Tuning a minibinder against a bacterial kinase inhibitor

A phenylalanine juts from a helix on our target, a kinase inhibitor from Pseudomonadota, with nonpolar neighbours around it and an acidic loop nearby. A 91-residue minibinder is designed to cover this site. All the structures and binding changes here are computed, not measured.

Target sequence: MKTFKPGFALCAVMMAAGTAQAGDFSIESAELAGGGFEHAQVSDSFGCHGENVSPSIRWSGVPEGTQSYLLTMFDADAPTGSGFWHWVVADIPASARGIASGSGNDVARLPAGAVPMKNDTGHAGYLGPCPPQGETHRYVITLTALKMAKLPVERDATPAVVGFTAHYQAIAQAAMTVRLSR

Starting binder: SSDFREEQRRFREAVGSKRGVSAILREAKKALNAMEELAKKRGKALPFDKEAFLLDFLRAMGYSESDTDLSPETVEKIVRQLFLIIASLLS

Predicted starting complex, target first:
């Protein structure tokens, strides 16, 4: 059940269901529609032999007041004690409704103004999933709508600092969970 | 918006050569109080418990209260990042 709103208590809302209702903000990916990663998105390192090509992401239902977005991919199942941030893209402009396949490591393909930030390797860009042999990991792709055009972070900020800062600017989040077994 | 440069300078001076998270956190709390007081003239205030915020911020930076010997470079990064966030929230 999603809520927002309009505080419905809720009910005459039958006809308002397709308008202004809570939970409209959503993301999707054609490449990931089956709930799993394909060879193209899998890492080309750490013992994996994928192509390390970031998926396309599209979104709709953007909340009023959105000035930018933060896009992240996080493996909560990584055996680090605190997960693993695979992909962090800040300052995606409010007018954007998606990012193209392959944009994670090709800045020219990102919407103007968007900034690839460090992932948990310490380098900026997309690192594809590569769970240990015999494990299935859940990768959460999250788009956070933000009330400021630029996050107040330094260029070398770690994913944790970016996420912490975004928390205080967030209007709403949309997420999808994708799995990869090895 | 208010740039808070004087408050940042005073915080750096108060931190001085301190290398421990607990000491830095005490000075940071004083700095946040001072910045919030200035921002009150514009109707701005921080909507959270300052100590909890600072602890969560330091954990996001990778540090805890048990860290007692941070490098001067690390302390400067903490100071810069903290002020970017707070100035944005109070602007």
């Amino acid at each position: 059940m999603k809520t927002f709103k309009p505080g419905f208590a809720l009910c005459a809302v039958m006809m308002a269901a397709g308008t202004a209702q809570a939970g409209d903000f959503s993301i999707e990916s054609a490449e990931l529609a089956g709930g799993g990663f394909e060879h193209a998105q899998v890492s080309d390192s750490f013992g994996c032999h994928g192509e390390n090509v970031s998926p396309s992401i599209r979104w709709s239902g953007v909340p009023e007041g959105t000035q930018s977005y933060l896009l992240t991919m996080f493996d909560a199942d990584a055996p680090t004690g605190s997960g693993f941030w695979h992909w962090v893209v800040a300052d995606i402009p409010a007018s954007a409704r998606g990012i193209a396949s392959g944009s994670g490591n090709d800045v020219a393909r990102l919407p103007a103004g968007a900034v690839p930030m460090k992932n948990d390797t310490g380098h900026a860009g997309y690192l594809g999933p590569c769970p240990p042999q015999g494990e299935t990991h859940r990768y959460v792709i999250t788009l956070t709508a933000l009330k400021m055009a630029k996050l107040p972070v330094e260029r070398d900020a770690t994913p944790a600092v970016v996420g912490f800062t975004a928390h205080y600017q967030a209007i709403a989040q949309a997420a999808m969970t994708v799995r990869l077994s090895r | 918006s208010s740039d808070f440069r004087e408050e940042q300078r005073r915080f750096r001076e108060a931190v001085g050569s301190k290398r421990g998270v607990s000491a830095i956190l005490r000075e940071a709390k004083k700095a946040l109080n001072a910045m919030e007081e200035l921002a009150k003239k514009r109707g701005k205030a921080l909507p959270f418990d300052k100590e909890a915020f600072l602890l969560d911020f330091l954990r996001a930076m990778g540090y805890s209260e048990s860290d007692t010997d941070l490098s001067p470079e690390t302390v400067e990064k903490i100071v810069r990042q903290l002020f970017l966030i707070i100035a944005s929230l109070l602007s």

That phenylalanine is the target's Phe164. The binder's helix 3 lies against it, while helix 4 also reaches the target loop bearing Pro152, Glu154 and Asp156. Every change is made in the binder, and each mutant is compared with the baseline, the best design so far.

Mutant 1. Q: Would Phe57→Glu with Ala60→Ile count as affinity maturation? A: No, predicted affinity erodes sharply. On helix 3, Phe57 rests against target Phe164, and Ala60 nestles among target Ala160, Val161 and Phe164. The mutant has no reliable bound structure. Burying a charge is probably costly, and isoleucine may crowd its neighbours.

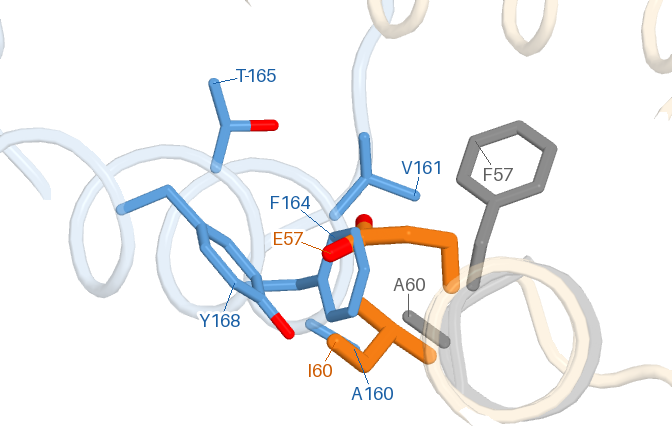
Phe57→Glu and Ala60→Ile overlaid on the earlier pose, with old side chains gray, new ones orange and target residues, including Val161 and Phe164, blue. Throughout, dashed lines are the polar contacts of just the one model drawn; some don't hold up in repeat predictions, and the text doesn't count them.

Mutant 2. Q: Do Ala52→Lys and Asp56→Gly make a better binder? A: Yes, they are predicted to. Both lie in helix 3. Position 52 makes no lasting target contact either way, and glycine gives up most of Asp56's contact with target Phe164. Removing a carboxylate beside that ring may help, though the lysine could also contribute. This becomes the baseline.

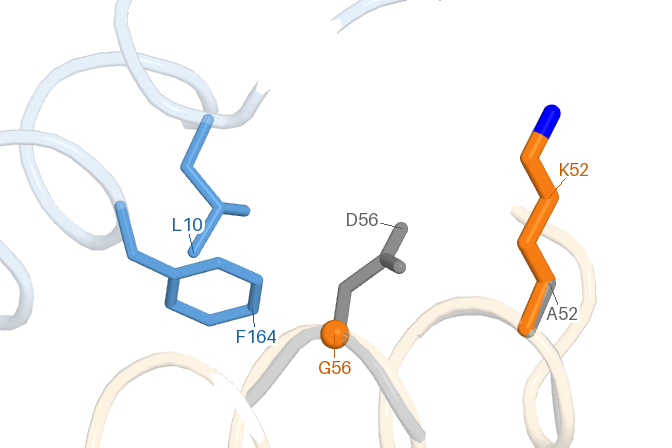
Ala52→Lys and Asp56→Gly with target Leu10 and Phe164, the old binder overlaid on the new pose.

Mutant 3. Q: If Phe57→Ile and Met61→Gln were the only differences from the baseline, would binding remain the same? A: No, it is predicted to fall steeply. Phe57 meets target Phe164, and Met61, a turn along, meets target Val161. The mutant cannot be placed with confidence, perhaps because losing a ring and adding a polar amide leaves this greasy patch poorly covered.

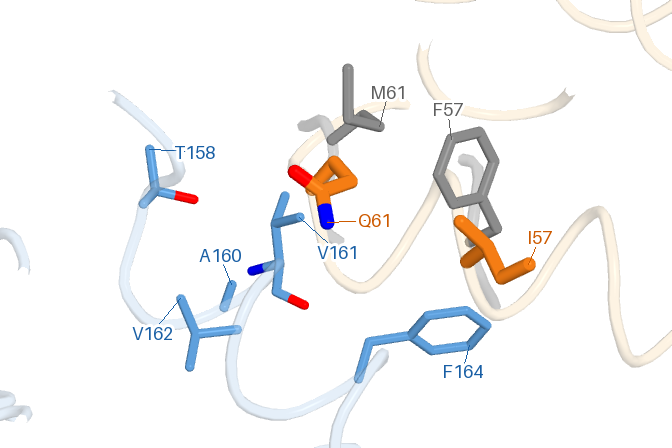
Phe57→Ile and Met61→Gln overlaid on the earlier pose, near target Val161 and Phe164.

Mutant 4. Q: So if I introduce Lys77→Gly and Arg80→Tyr, does binding go down? A: Yes, predicted binding drops a long way. Helix 4 loses its salt bridges, from Lys77 to target Asp156 and from Arg80 to target Glu154. Tyrosine still leans on Glu154 but offers no positive charge, which this acidic loop seems to favor. Binder Ile85 also loses touch with target Thr165.

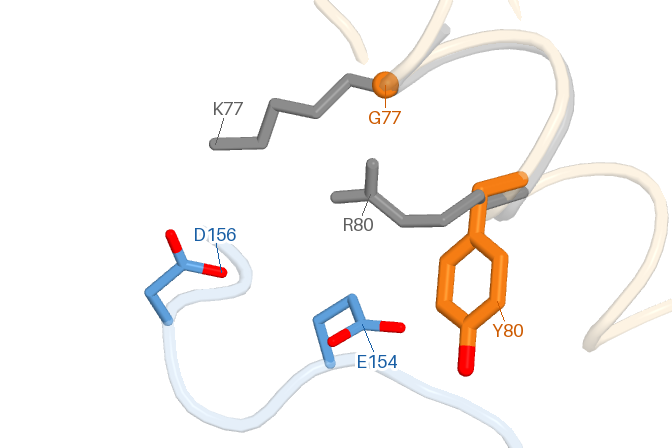
Lys77→Gly and Arg80→Tyr with target Glu154 and Asp156.

Mutant 5. Q: How do Phe57→Ser and Gln81→Met affect predicted binding? A: Negatively, and strongly so. On helix 4, Gln81 hydrogen-bonds to the backbone of target Pro152 and Glu154. Methionine lacks the amide for that job, and serine is a small, polar substitute for the ring against target Phe164. Either could explain why no convincing complex emerges.

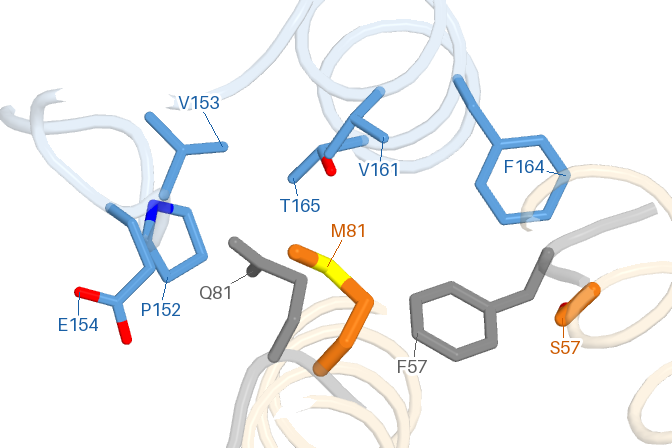
Phe57→Ser and Gln81→Met with target Pro152, Glu154 and Phe164.

Mutant 6. Q: Is the binder worse than the baseline after Ala60→Val and Leu84→Tyr? A: Yes, it is expected to bind worse. Valine keeps alanine's target neighbours. On helix 4, Tyr84 retains target Pro152 and Val153 but loses Glu154, and binder Arg80 sits less snugly against that glutamate. Extra bulk at either position may disturb the fit.

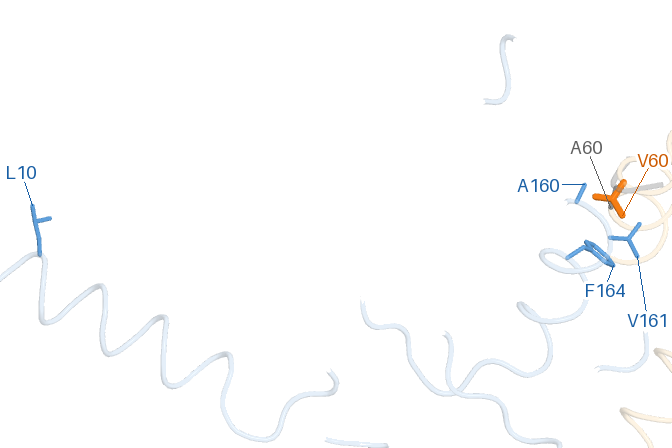
Ala60→Val with target Ala160, Val161 and Phe164.

Mutant 7. Q: Would Gly56→Ala with Arg80→Gln mature affinity? A: No, modelled affinity erodes. Alanine gains contact with target Phe164, but Gln80 only grazes target Glu154 and forms no salt bridge. The lost charge pair is a plausible cause, echoing mutant 4, although the alanine's own effect is unknown.

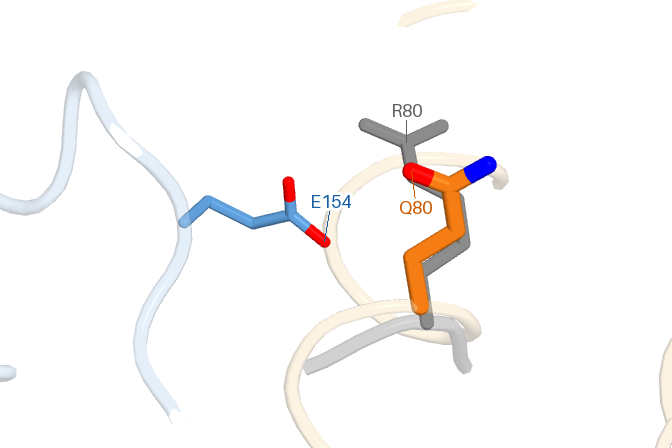
Arg80→Gln with target Glu154.

Mutant 8. Q: Do Gly56→Phe and Phe57→Gln make this a better binder? A: No, a far worse one is predicted. The pair shifts the aromatic ring back one position and puts a polar amide where Phe57 meets target Phe164. No dependable pose results. Adjacent helix positions point about 100 degrees apart, so a ring at 56 probably cannot stand in for one at 57.

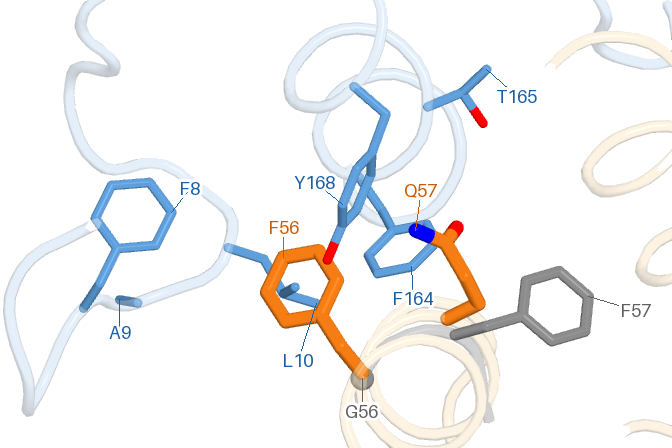
Gly56→Phe and Phe57→Gln overlaid on the earlier pose, near target Leu10, Phe164 and Tyr168.

Mutant 9. Q: With only Asp49→Ser, Leu58→Phe and Ser88→Ala, would binding remain the same? A: No, computed binding increases. Neither loop position 49 nor helix 3 position 58 holds a target contact, before or after. On helix 4, Ser88 touches target Pro152, while alanine meets Met148 too. Dropping a hydroxyl may suit these nonpolar partners, but the credit cannot be divided. All three changes join the baseline.

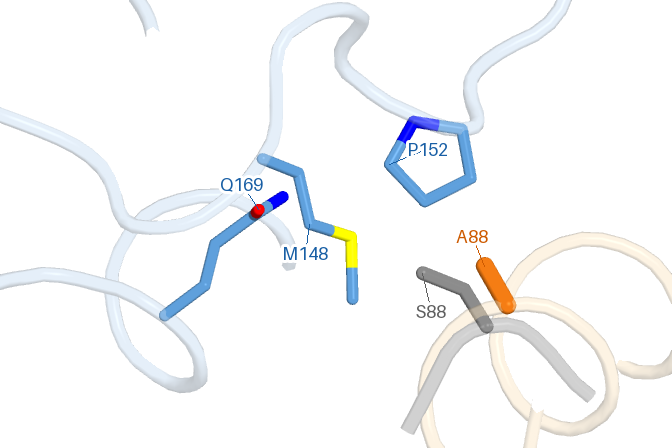
Ser88→Ala with target Met148, Pro152 and Gln169.

Mutant 10. Q: If I introduce Phe53→Ser and Ile85→Gln, does binding go down? A: Yes, the predicted drop is large. Phe53 on helix 3 spans target Phe164 and Tyr168, while Ile85 on helix 4 meets Phe164 and Thr165. The mutant's placement is uncertain, plausibly because polar replacements strip hydrophobic cover from the target helix.

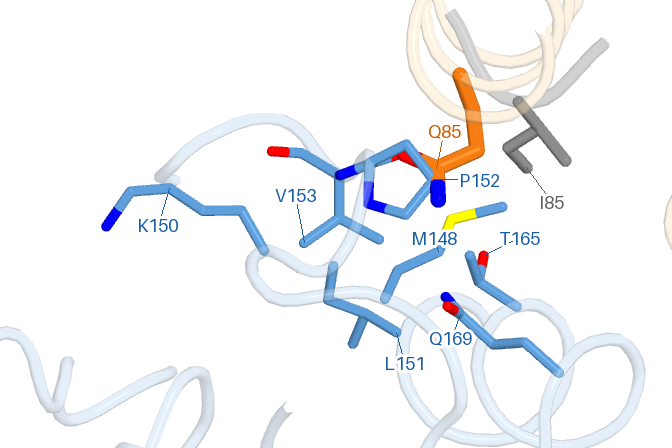
Ile85→Gln overlaid on the earlier pose, near target Pro152, Val153 and Thr165.

Mutant 11. Q: What is the predicted effect of Phe53→Ser with Ile85→Val on binding? A: Negative, by a wide margin. Valine keeps position 85 nonpolar, yet again no trustworthy complex appears. Suspicion falls on the shared loss of Phe53's ring against target Phe164 and Tyr168, though shortening Ile85 could hurt as well.

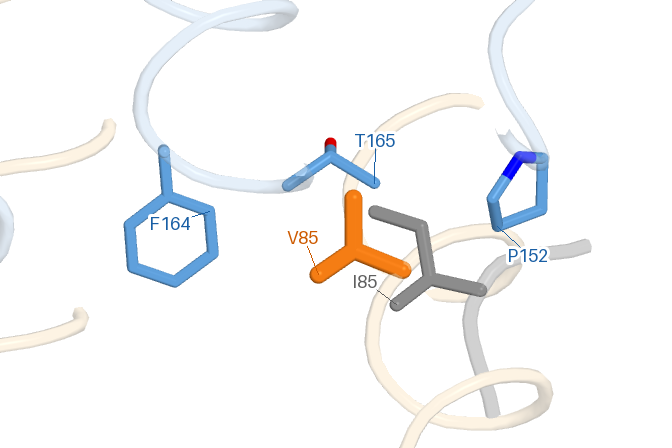
Ile85→Val with target Pro152, Phe164 and Thr165.

Mutant 12. Q: Is this a worse binder after Arg80→Tyr and Gln81→Met? A: Yes, it is predicted to bind much worse. The changes remove both the charge that pairs with target Glu154 and the amide that bonds to the target loop's backbone. The binder finds no clear placement, suggesting that hydrophobic bulk cannot replace these polar links.

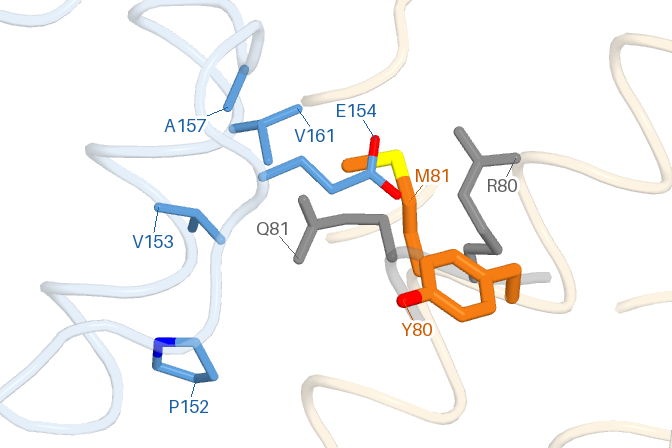
Arg80→Tyr and Gln81→Met with target Pro152, Val153 and Glu154.

Mutant 13. Q: Would Leu84→Ala and Leu89→Phe be affinity-maturing changes? A: No, predicted affinity stays about flat. Ala84 loses target Val153 and only brushes Pro152. Further along helix 4, Leu89 skims target Met148 and Tyr168, whereas phenylalanine presses against both, plus Pro152, Thr165 and Gln169. Meanwhile, binder Gln81 loses its hydrogen bond to target Glu154, and Ile85 leaves target Phe164. Gains and losses may cancel, and the baseline stands.

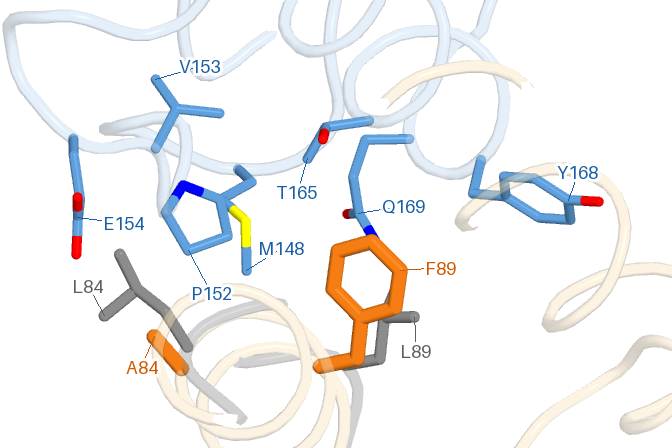
Leu84→Ala and Leu89→Phe with target Met148, Pro152 and Tyr168.

Mutant 14. Q: Do Gly56→Ala and Phe57→Val improve the binder? A: No, its modelled binding is far worse. Both new side chains touch target Phe164, but binder Ile85 loses target Phe164 and Thr165, and Gln81 loses target Val153. Phe57's large ring may help seat helix 4 as well as making its own contact.

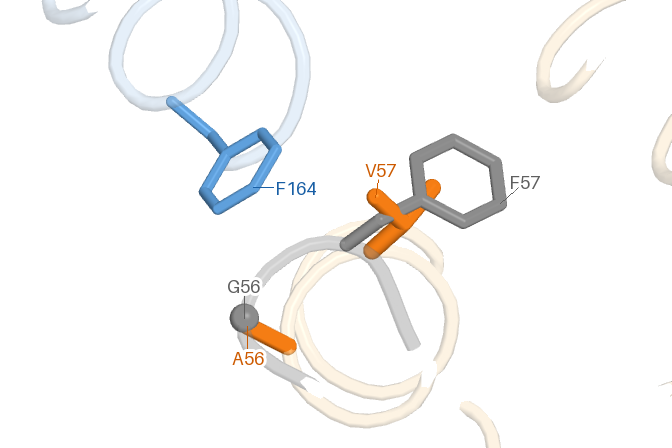
Gly56→Ala and Phe57→Val with target Phe164.

Mutant 15. Q: If Phe53→Val and Ala88→Met were the only differences, would binding stay the same? A: No, it is expected to decrease. Val53 keeps target Tyr168 but no longer reaches Phe164. Met88 adds target Thr165 and Gln169, and binder Leu89 settles against Tyr168. The lost ring may outweigh these additions, or methionine may itself fit poorly.

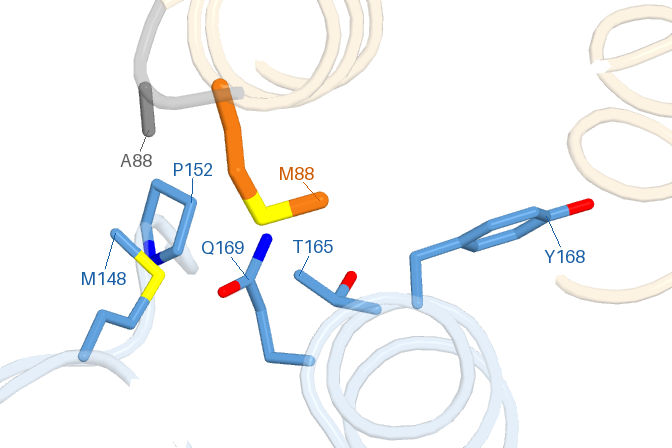
Ala88→Met with target Met148, Pro152, Thr165 and Gln169.

Mutant 16. Q: So if I introduce Gly16→Ala and Leu32→Val, does binding go down? A: No, predicted binding goes up. These positions, in helices 1 and 2, have no persistent target partners before or after, so contacts do not explain the gain. Alanine favors helices more than glycine does and might steady the fold. Both changes are kept.

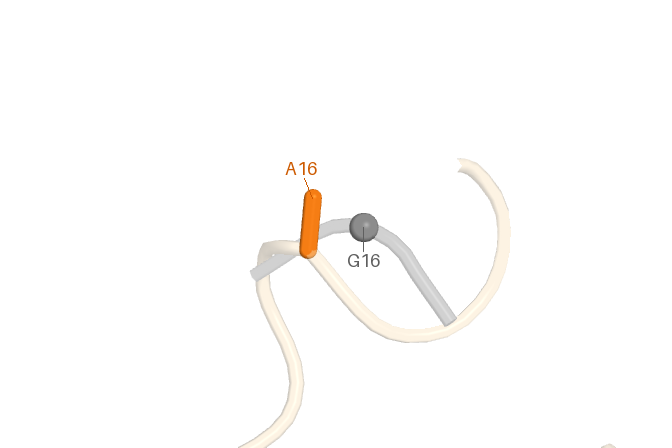
Gly16→Ala, with no target residue close enough to draw.

Mutant 16 is the best design overall, with predicted binding far better than the start. It carries Gly16→Ala, Leu32→Val, Asp49→Ser, Ala52→Lys, Asp56→Gly, Leu58→Phe and Ser88→Ala.

Final binder: SSDFREEQRRFREAVASKRGVSAILREAKKAVNAMEELAKKRGKALPFSKEKFLLGFFRAMGYSESDTDLSPETVEKIVRQLFLIIAALLS

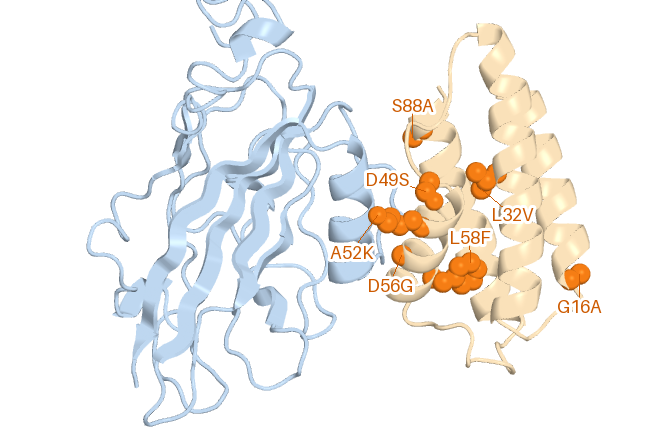
The final complex, with the target pale blue, the binder pale orange and side chains that differ from the start as orange spheres.

What does this target want? The predictions favor hydrophobic cover around its Phe164, supplied by aromatic rings at binder positions 53 and 57, isoleucine at 85 and a small alanine at 60. Around that core, binder Met61 meets target Val161, Phe48 and Leu89 meet target Tyr168, and Leu84 and Ala88 meet target Pro152. Along the acidic loop, they favor polar partners: Arg80 for a salt bridge to target Glu154 and Gln81 for backbone hydrogen bonds. Lys77 is retained, though its salt bridge is absent from the final model.

The predictions argue against shrinking the two rings, making the core polar, removing the charge at 80 or the amide at 81, and enlarging 60 and 84 together. The gains come with smaller side chains at 56 and 88 and with changes outside the interface. Since every mutant combines changes, each single-position preference remains an inference.